# Mutating a minibinder against bacterial methionine sulfoxide reductase MsrB

The target, MsrB: MNKIEKTNEEWKQELTPEQYRVLRESGTEAPFTGEYTSLDKDGTYRCAACGNQLFASDNKFESGCGWPSFDDVANSEAIETRPDTSHGMQREEVICARCGGHLGHVFPDGPKDTTELRYCINSVALDFKPKNQS

The starting binder, 87 residues long: DEVEKLRELFISARESENPEIRENGELLYKTIEKNPPGFKKMAKMIIAIVKKGRKEGLSEKEIAKKLMIQFPALSLEFALEIVKALQ

Predicted starting complex, target first:
């Protein structure tokens, strides 16, 4: 996968202000306000900045946390994680492996019958592509 | 009631001198404005987490961390204020 590097100015021109705040400034969207929080349709979730395929609807589950939640990634090269010690607690930040955009966090409290992982992802960082829609 | 106590806490947080608490207040107020049923669902879940943690004998900090795991937008400082308000 070829990584994408752009200046902050280039990203500001291509992204909405809220997309930029989340993807480039590590912001978090307000809970229960995102377009995909309760979406229940077959398809794939791509990075809103670069189009990298990140998650699939098959891995989406209802967590009640107010953000889209996934129990696994679309493929092993989709995301990277790194430690995040901000706010007085250590968490694992999830970033897009292609463009480095901030997506959210991953926690070890996901469904026990699959991965036990919960990727808690900002809707504004995602672009949903329905199955059989071109 | 406890849901209204949380609404008032989120609203007042927007005036806090602490920038992390103020930022949480501004963010969570958007949920109150844009999705009132979603706020109520979140508030009920927060209340349940706090009550369960107190019944299990967890410290306020341990309960606050559980809130932060469920709602990653929360800072530790604001999560602690939530726990203390729901005594």
């Amino acid at each position: 996968m070829n990584k994408i590097e752009k200046t902050n100015e280039e990203w500001k021109q291509e992204l909405t202000p809220e997309q930029y705040r989340v993807l480039r400034e590590s912001g978090t969207e307000a809970p229960f306000t995102g377009e995909y929080t309760s979406l229940d349709k077959d398809g794939t979730y791509r990075c809103a900045a670069c189009g990298n395929q990140l998650f699939a609807s098959d891995n989406k589950f209802e967590s009640g946390c107010g953000w889209p939640s996934f129990d696994d990634v679309a493929n092993s090269e989709a995301i990277e994680t790194r430690p995040d010690t901000s706010h007085g607690m250590q968490r694992e930040e999830v970033i897009c492996a292609r463009c480095g955009g901030h997506l959210g966090h991953v926690f070890p409290d996901g469904p026990k019958d699959t991965t036990e992982l919960r990727y808690c992802i900002n809707s504004v960082a995602l672009d949903f592509k329905p199955k059989n829609q071109s | 009631d406890e849901v209204e106590k949380l609404r008032e806490l989120f609203i007042s947080a927007r005036e806090s001198e602490n920038p992390e608490i103020r930022e949480n207040g501004e963010l969570l107020y958007k949920t109150i404005e844009k999705n009132p049923p979603g706020f109520k669902k979140m508030a009920k879940m927060i209340i349940a987490i706090v009550k369960k943690g107190r019944k299990e004998g967890l410290s306020e900090k341990e309960i606050a961390k559980k809130l932060m795991i469920q709602f990653p937008a929360l800072s530790l400082e604001f999560a602690l204020e939530i726990v203390k308000a729901l005594q």

The site on MsrB is mostly loops, including the stretch from Thr28 to Thr33, Cys65, Trp67 and the stretch from His87 to Met89. Strands contribute Arg91, His105, Phe107, Arg118 and Cys120. The binder meets this surface with helices 2 to 4, the loop after helix 4 and the start of helix 5.

All structures and outcomes here are computed predictions, with no lab measurement behind them. Each variant is a single mutation in the binder, made on the current lead and compared with it.

## Phenylalanine 71 to serine

With this mutation, the binder is predicted to attach more firmly. Phe71, in the loop after helix 4, lies against the target's Cys65 and Trp67, while serine keeps only Trp67. Since a contact is lost, the gain may come from relieving crowding or letting the loop settle. Ser71 is carried forward.

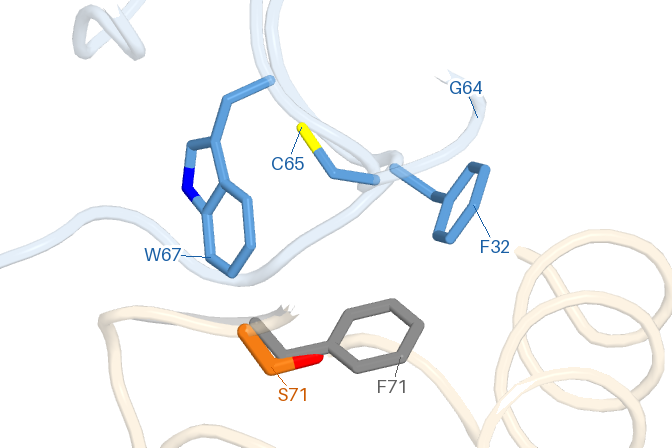
Phenylalanine 71 to serine, with the old side chain in gray, the new one in orange and target residues Phe32, Gly64, Cys65 and Trp67 in blue. In every panel, a dashed line is a polar contact in that particular model; a bond that most other predictions lack is treated as absent in the text.

## Methionine 45 to leucine

The computed verdict on this variant is neutral. In the current lead, Met45 on helix 3 reaches the target's Cys65, whereas the shorter leucine just grazes Gly64. That methionine contact seems to contribute little, and the lead is unchanged.

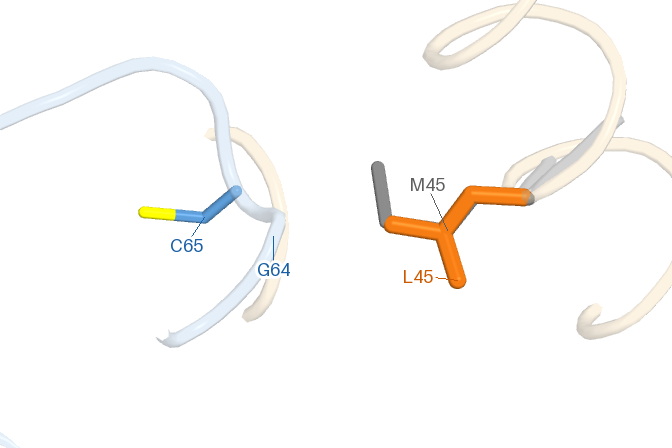
Methionine 45 to leucine, beside the target's Gly64 and Cys65.

## Leucine 27 to lysine

This variant is a weaker predicted binder than the current lead. Leu27, on helix 2, rests against the target's Ala30. Lysine adds contacts with Thr28 and Glu29 and a hydrogen bond to the Thr28 backbone, but brings its positive charge close to the target's Arg21. Repulsion may outweigh the additions, even though the binder's Lys30 is no longer near that arginine.

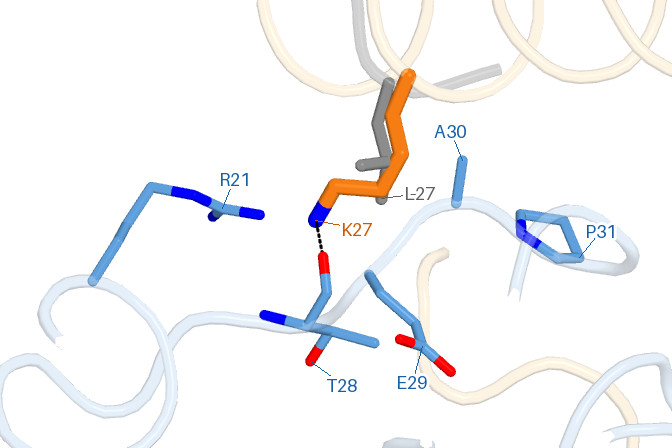
Leucine 27 to lysine, with the target's Arg21 and Thr28 through Pro31.

## Leucine 27 to tyrosine

Predicted affinity falls far below that of the current lead. Where leucine sits against the target's Ala30, the tyrosine variant cannot be placed reliably, so there are no new contacts to interpret. The ring may be too bulky, which would suggest that this position is sensitive to shape as well as charge.

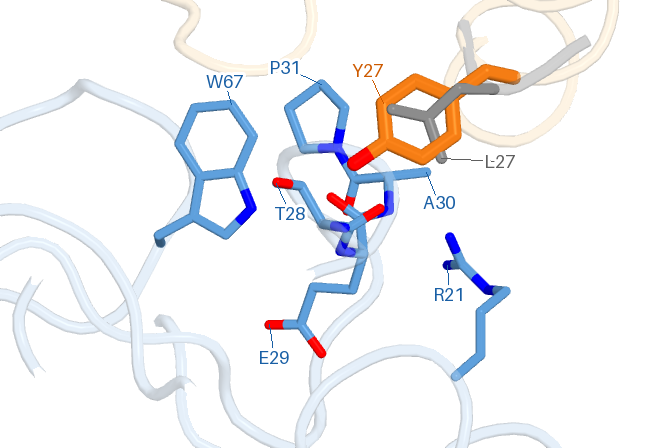
Leucine 27 to tyrosine, with the target's Arg21, Thr28 through Pro31, and Trp67.

## Leucine 74 to glutamate

Carrying glutamate here, the binder is expected to hold far less firmly. Leu74, in the loop, only brushes the target's His87. Glutamate forms a salt bridge with Arg91 and a hydrogen bond to Thr28, and the binder's Leu27 and Pro72 pick up contacts nearby.

However, Ser71 leaves the target's Trp67, and Pro72 loses both its contact with Phe107 and its backbone hydrogen bond to Arg91. The new polar interactions appear to pull the loop out of its seat.

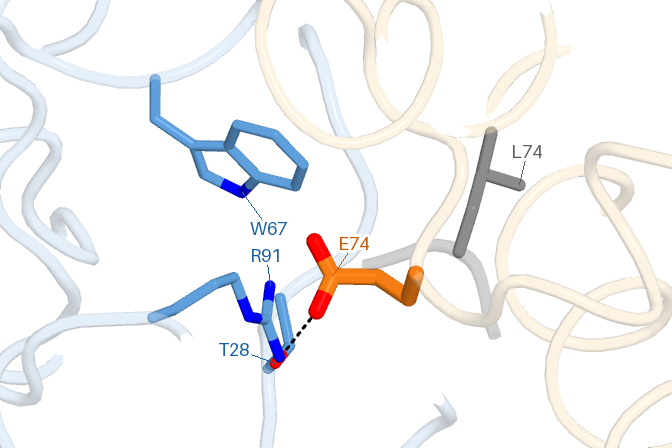
Leucine 74 to glutamate, with the target's Thr28, Trp67 and Arg91.

## Glutamate 20 to aspartate

This mutation is judged inconsequential for predicted binding. Glu20, on helix 2, hydrogen bonds to the target's His87, while aspartate, one carbon shorter, makes no lasting contact. The bond seems dispensable, as often happens when water can stand in for a partner. Glu20 stays.

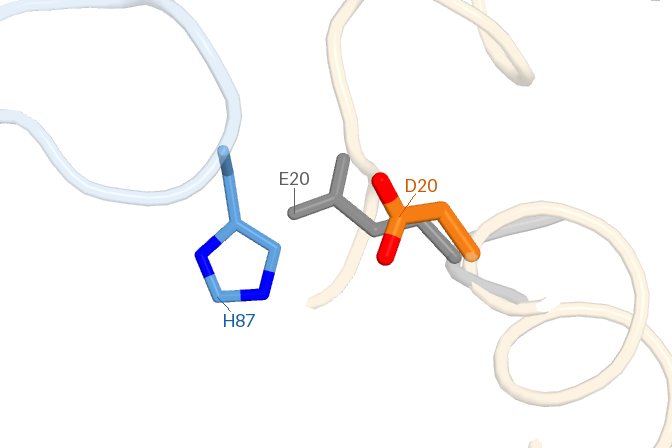
Glutamate 20 to aspartate, near the target's His87.

## Glutamine 70 to lysine

The lysine variant comes out as a stronger predicted binder than the current lead. Gln70, at the end of helix 4, only skims the target's Ser63, Gly64, Cys65, Trp67 and Arg118. Lysine lies along Cys65 and forms a salt bridge with Asp109. It also approaches the positively charged Arg118, but having an acidic partner apparently more than compensates. Lys70 joins Ser71 in the lead.

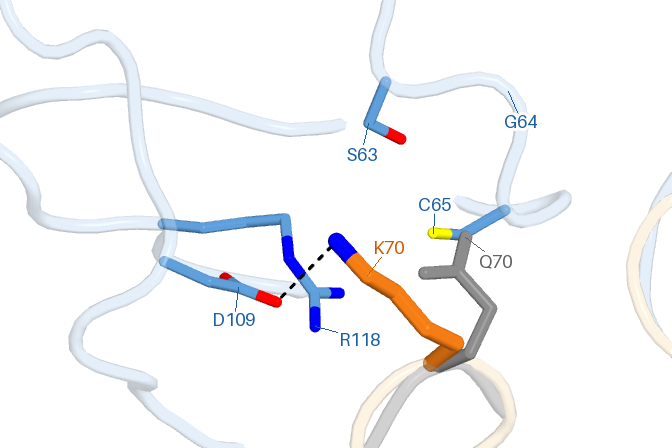
Glutamine 70 to lysine, with the target's Ser63, Gly64, Cys65, Asp109 and Arg118.

## Isoleucine 69 to leucine

Modelled affinity drops relative to the current lead. At this helix 4 position, both residues touch the target's Met89 and Phe107 and make a backbone hydrogen bond to Arg118. The difference shows up at the binder's Pro72, which loses Phe107. Moving the side chain's branch point may be enough to nudge the neighboring loop.

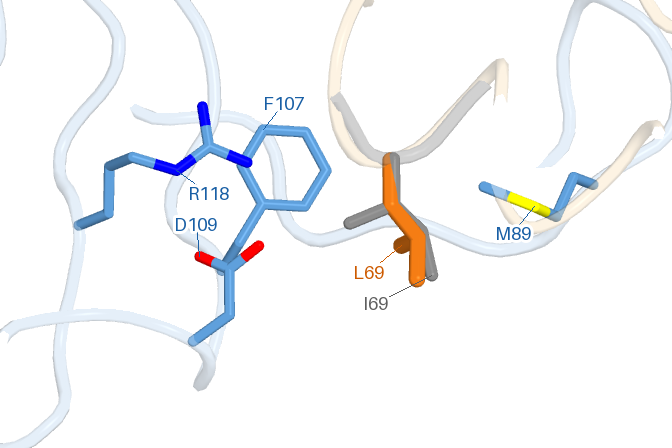
Isoleucine 69 to leucine, with the target's Met89, Phe107, Asp109 and Arg118.

## Lysine 65 to leucine

With leucine here, the binder is predicted to attach just as firmly. Lys65, on helix 4, leans on the target's Met89, and leucine does the same. A fully hydrophobic side chain brings no apparent benefit, so lysine stays.

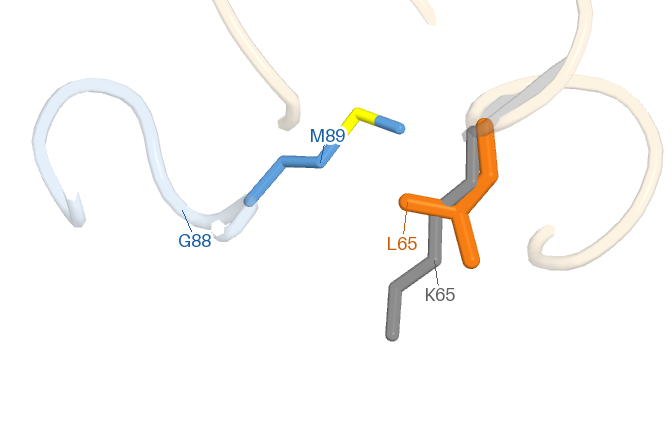
Lysine 65 to leucine, beside the target's Gly88 and Met89.

## Lysine 65 to glutamate

The computed effect of this charge reversal is negligible. Glutamate also keeps the contact with the target's Met89. With positive, neutral and negative residues performing alike, the contact probably needs only the carbon portion of the side chain. The lead is unchanged.

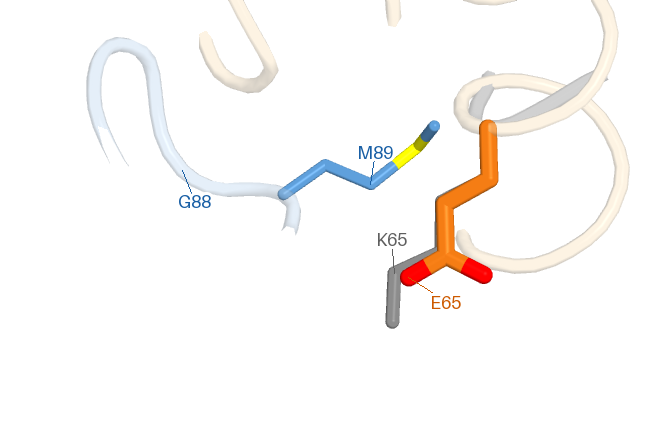
Lysine 65 to glutamate, beside the target's Gly88 and Met89.

## Alanine 73 to tryptophan

This variant is a far weaker predicted binder than the current lead. Ala73, in the loop, tucks against the target's Thr28 and Trp67. Tryptophan keeps both and reaches Pro31, which the binder's Leu27 now touches too. Meanwhile, the binder's Leu28, Lys65 and Pro72 lose the target's Pro31, Met89 and Cys120, respectively. Such scattered losses suggest that the large ring wedges the surfaces apart.

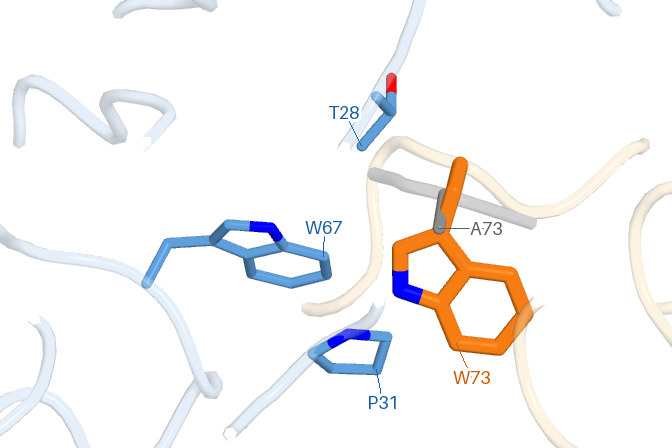
Alanine 73 to tryptophan, with the target's Thr28, Pro31 and Trp67.

## Alanine 73 to phenylalanine

Predicted affinity is lower than the current lead's. Phenylalanine likewise adds the target's Pro31 to alanine's contacts, and the binder's Thr31 gains contact there too. Again Leu28 loses Pro31 and Pro72 loses Cys120. The penalty is milder than with tryptophan, consistent with a tight space where cost grows with size. Ala73 stays.

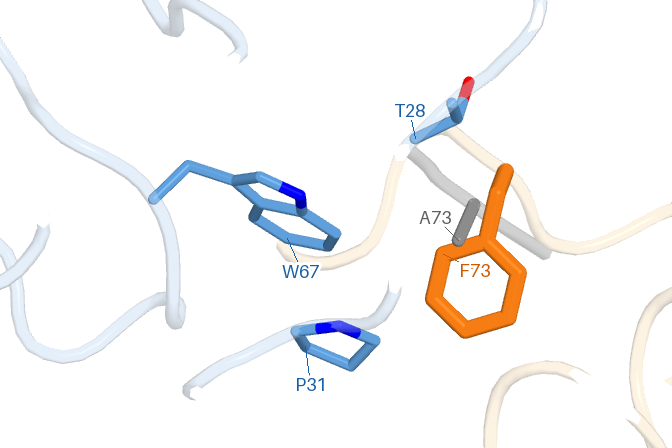
Alanine 73 to phenylalanine, with the target's Thr28, Pro31 and Trp67.

## Proline 72 to leucine

Carrying this mutation, the binder is expected to grip more firmly. Pro72, in the loop, touches the target's Trp67, Phe107 and Cys120 and makes a backbone hydrogen bond to Arg91. Leucine gives up that bond but keeps the other contacts and extends to Thr28 and His105, probably filling this largely aromatic pocket better.

Elsewhere, the binder's Glu20 hydrogen bonds to His87, Leu27 gains Thr28 and Thr31 gains Pro31, while Leu28 loses Pro31 and Ile69 loses Met89. Leu72 is carried forward with Lys70 and Ser71.

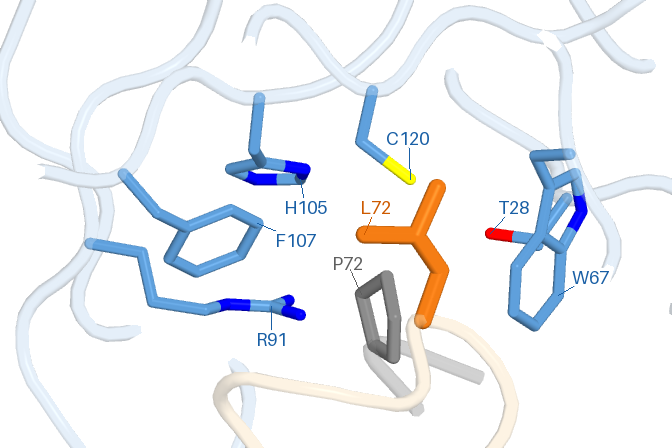
Proline 72 to leucine, with the target's Thr28, Trp67, Arg91, His105, Phe107 and Cys120.

## Leucine 27 to lysine, with Leu72 present

On this background, the computed verdict is detrimental. Leu27 now touches the target's Thr28 and Ala30. Lysine keeps both and hydrogen bonds to the Thr28 backbone, and the binder's Leu28 regains Pro31. Yet the lysine again sits near the target's Arg21, which supports repulsion as the explanation for this mutation's cost.

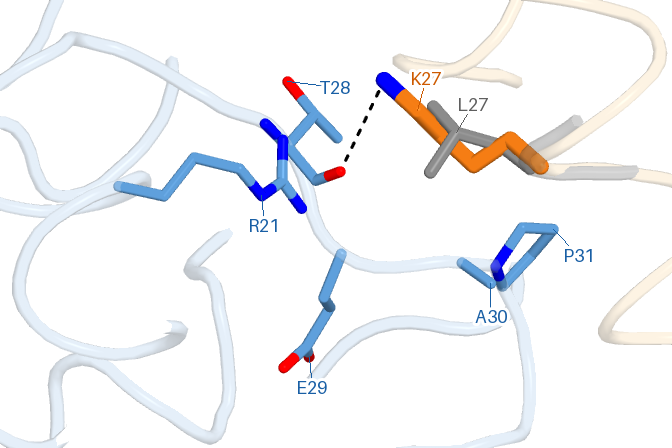
Leucine 27 to lysine in the Leu72 binder, with the target's Arg21 and Thr28 through Pro31.

## Glutamate 23 to leucine

In predicted binding, this variant is comparable to the current lead. Neither residue at this helix 2 position makes a persistent contact with the target, which probably explains the indifference. The binder's Leu28 regains the target's Pro31 with no evident benefit, and Glu23 stays.

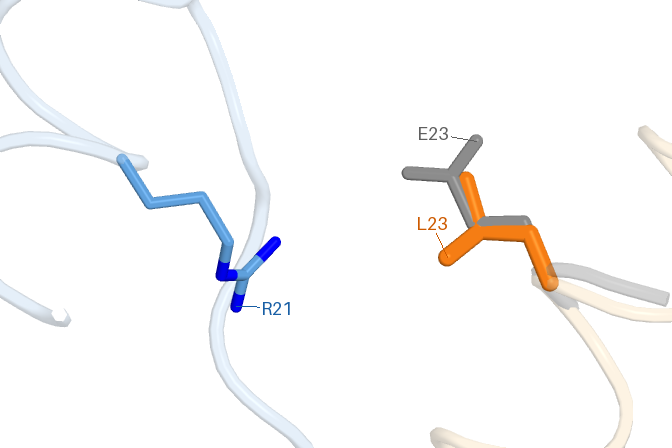
Glutamate 23 to leucine, shown with the target's Arg21.

## Lysine 70 to glutamine

Modelled affinity is diminished by this reversion. Glutamine hydrogen bonds to the target's Asp109 and removes the like charge near Arg118, and the binder's Leu28 regains Pro31. But the salt bridge and the contact with Cys65 are gone. A neutral hydrogen bond seems a poor substitute, so Lys70 stays.

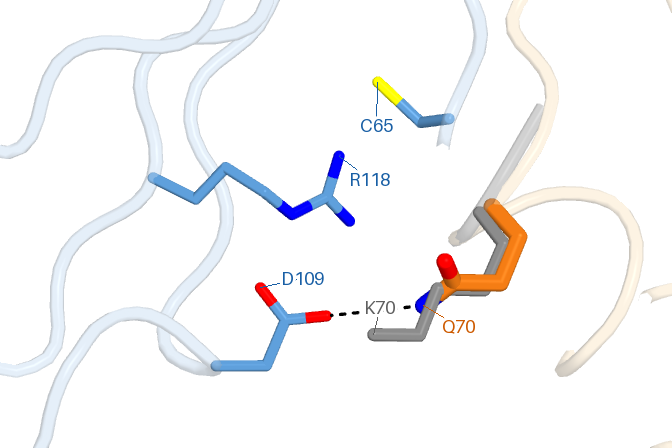
Lysine 70 to glutamine, with the target's Cys65, Asp109 and Arg118.

## The final design

The best design overall combines glutamine 70 to lysine, phenylalanine 71 to serine and proline 72 to leucine. Its predicted binding is far better than the starting binder's, and its interface is modelled with confidence.

Its sequence: DEVEKLRELFISARESENPEIRENGELLYKTIEKNPPGFKKMAKMIIAIVKKGRKEGLSEKEIAKKLMIKSLALSLEFALEIVKALQ

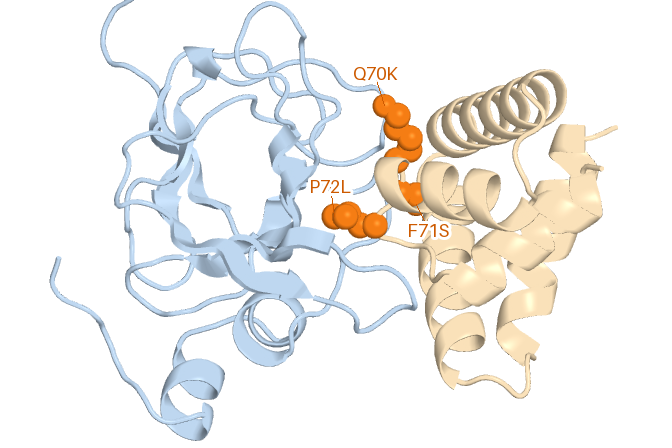
The whole final complex, with the target in pale blue, the binder in pale orange and the side chains that differ from the start as orange spheres.

## What MsrB wants from a binder

The predictions put the heart of the interface at binder positions 69 to 73. They favor isoleucine at 69 against the target's Phe107, lysine at 70 to pair with Asp109, and serine over phenylalanine at 71 beside Trp67. They prefer leucine at 72, in the pocket lined by Trp67, His105, Phe107 and Cys120, and a small alanine at 73.

On helix 2, they favor keeping Leu27 against the target's Thr28 and Ala30. The binder's Thr31, Asn35 and Met42 meet the target's Pro31 and Phe32 patch, and Met68 and Leu76 meet its His87 loop, though none of these five is tested. Binder positions 20, 23, 45 and 65 tolerate the substitutions tried.

The predictions argue against lysine or tyrosine at 27, leucine at 69, aromatic rings at 73 and glutamate at 74. An added contact or salt bridge appears worthwhile only if the binder's loop stays seated in the aromatic pocket and no unpaired positive charge is pushed toward a target arginine.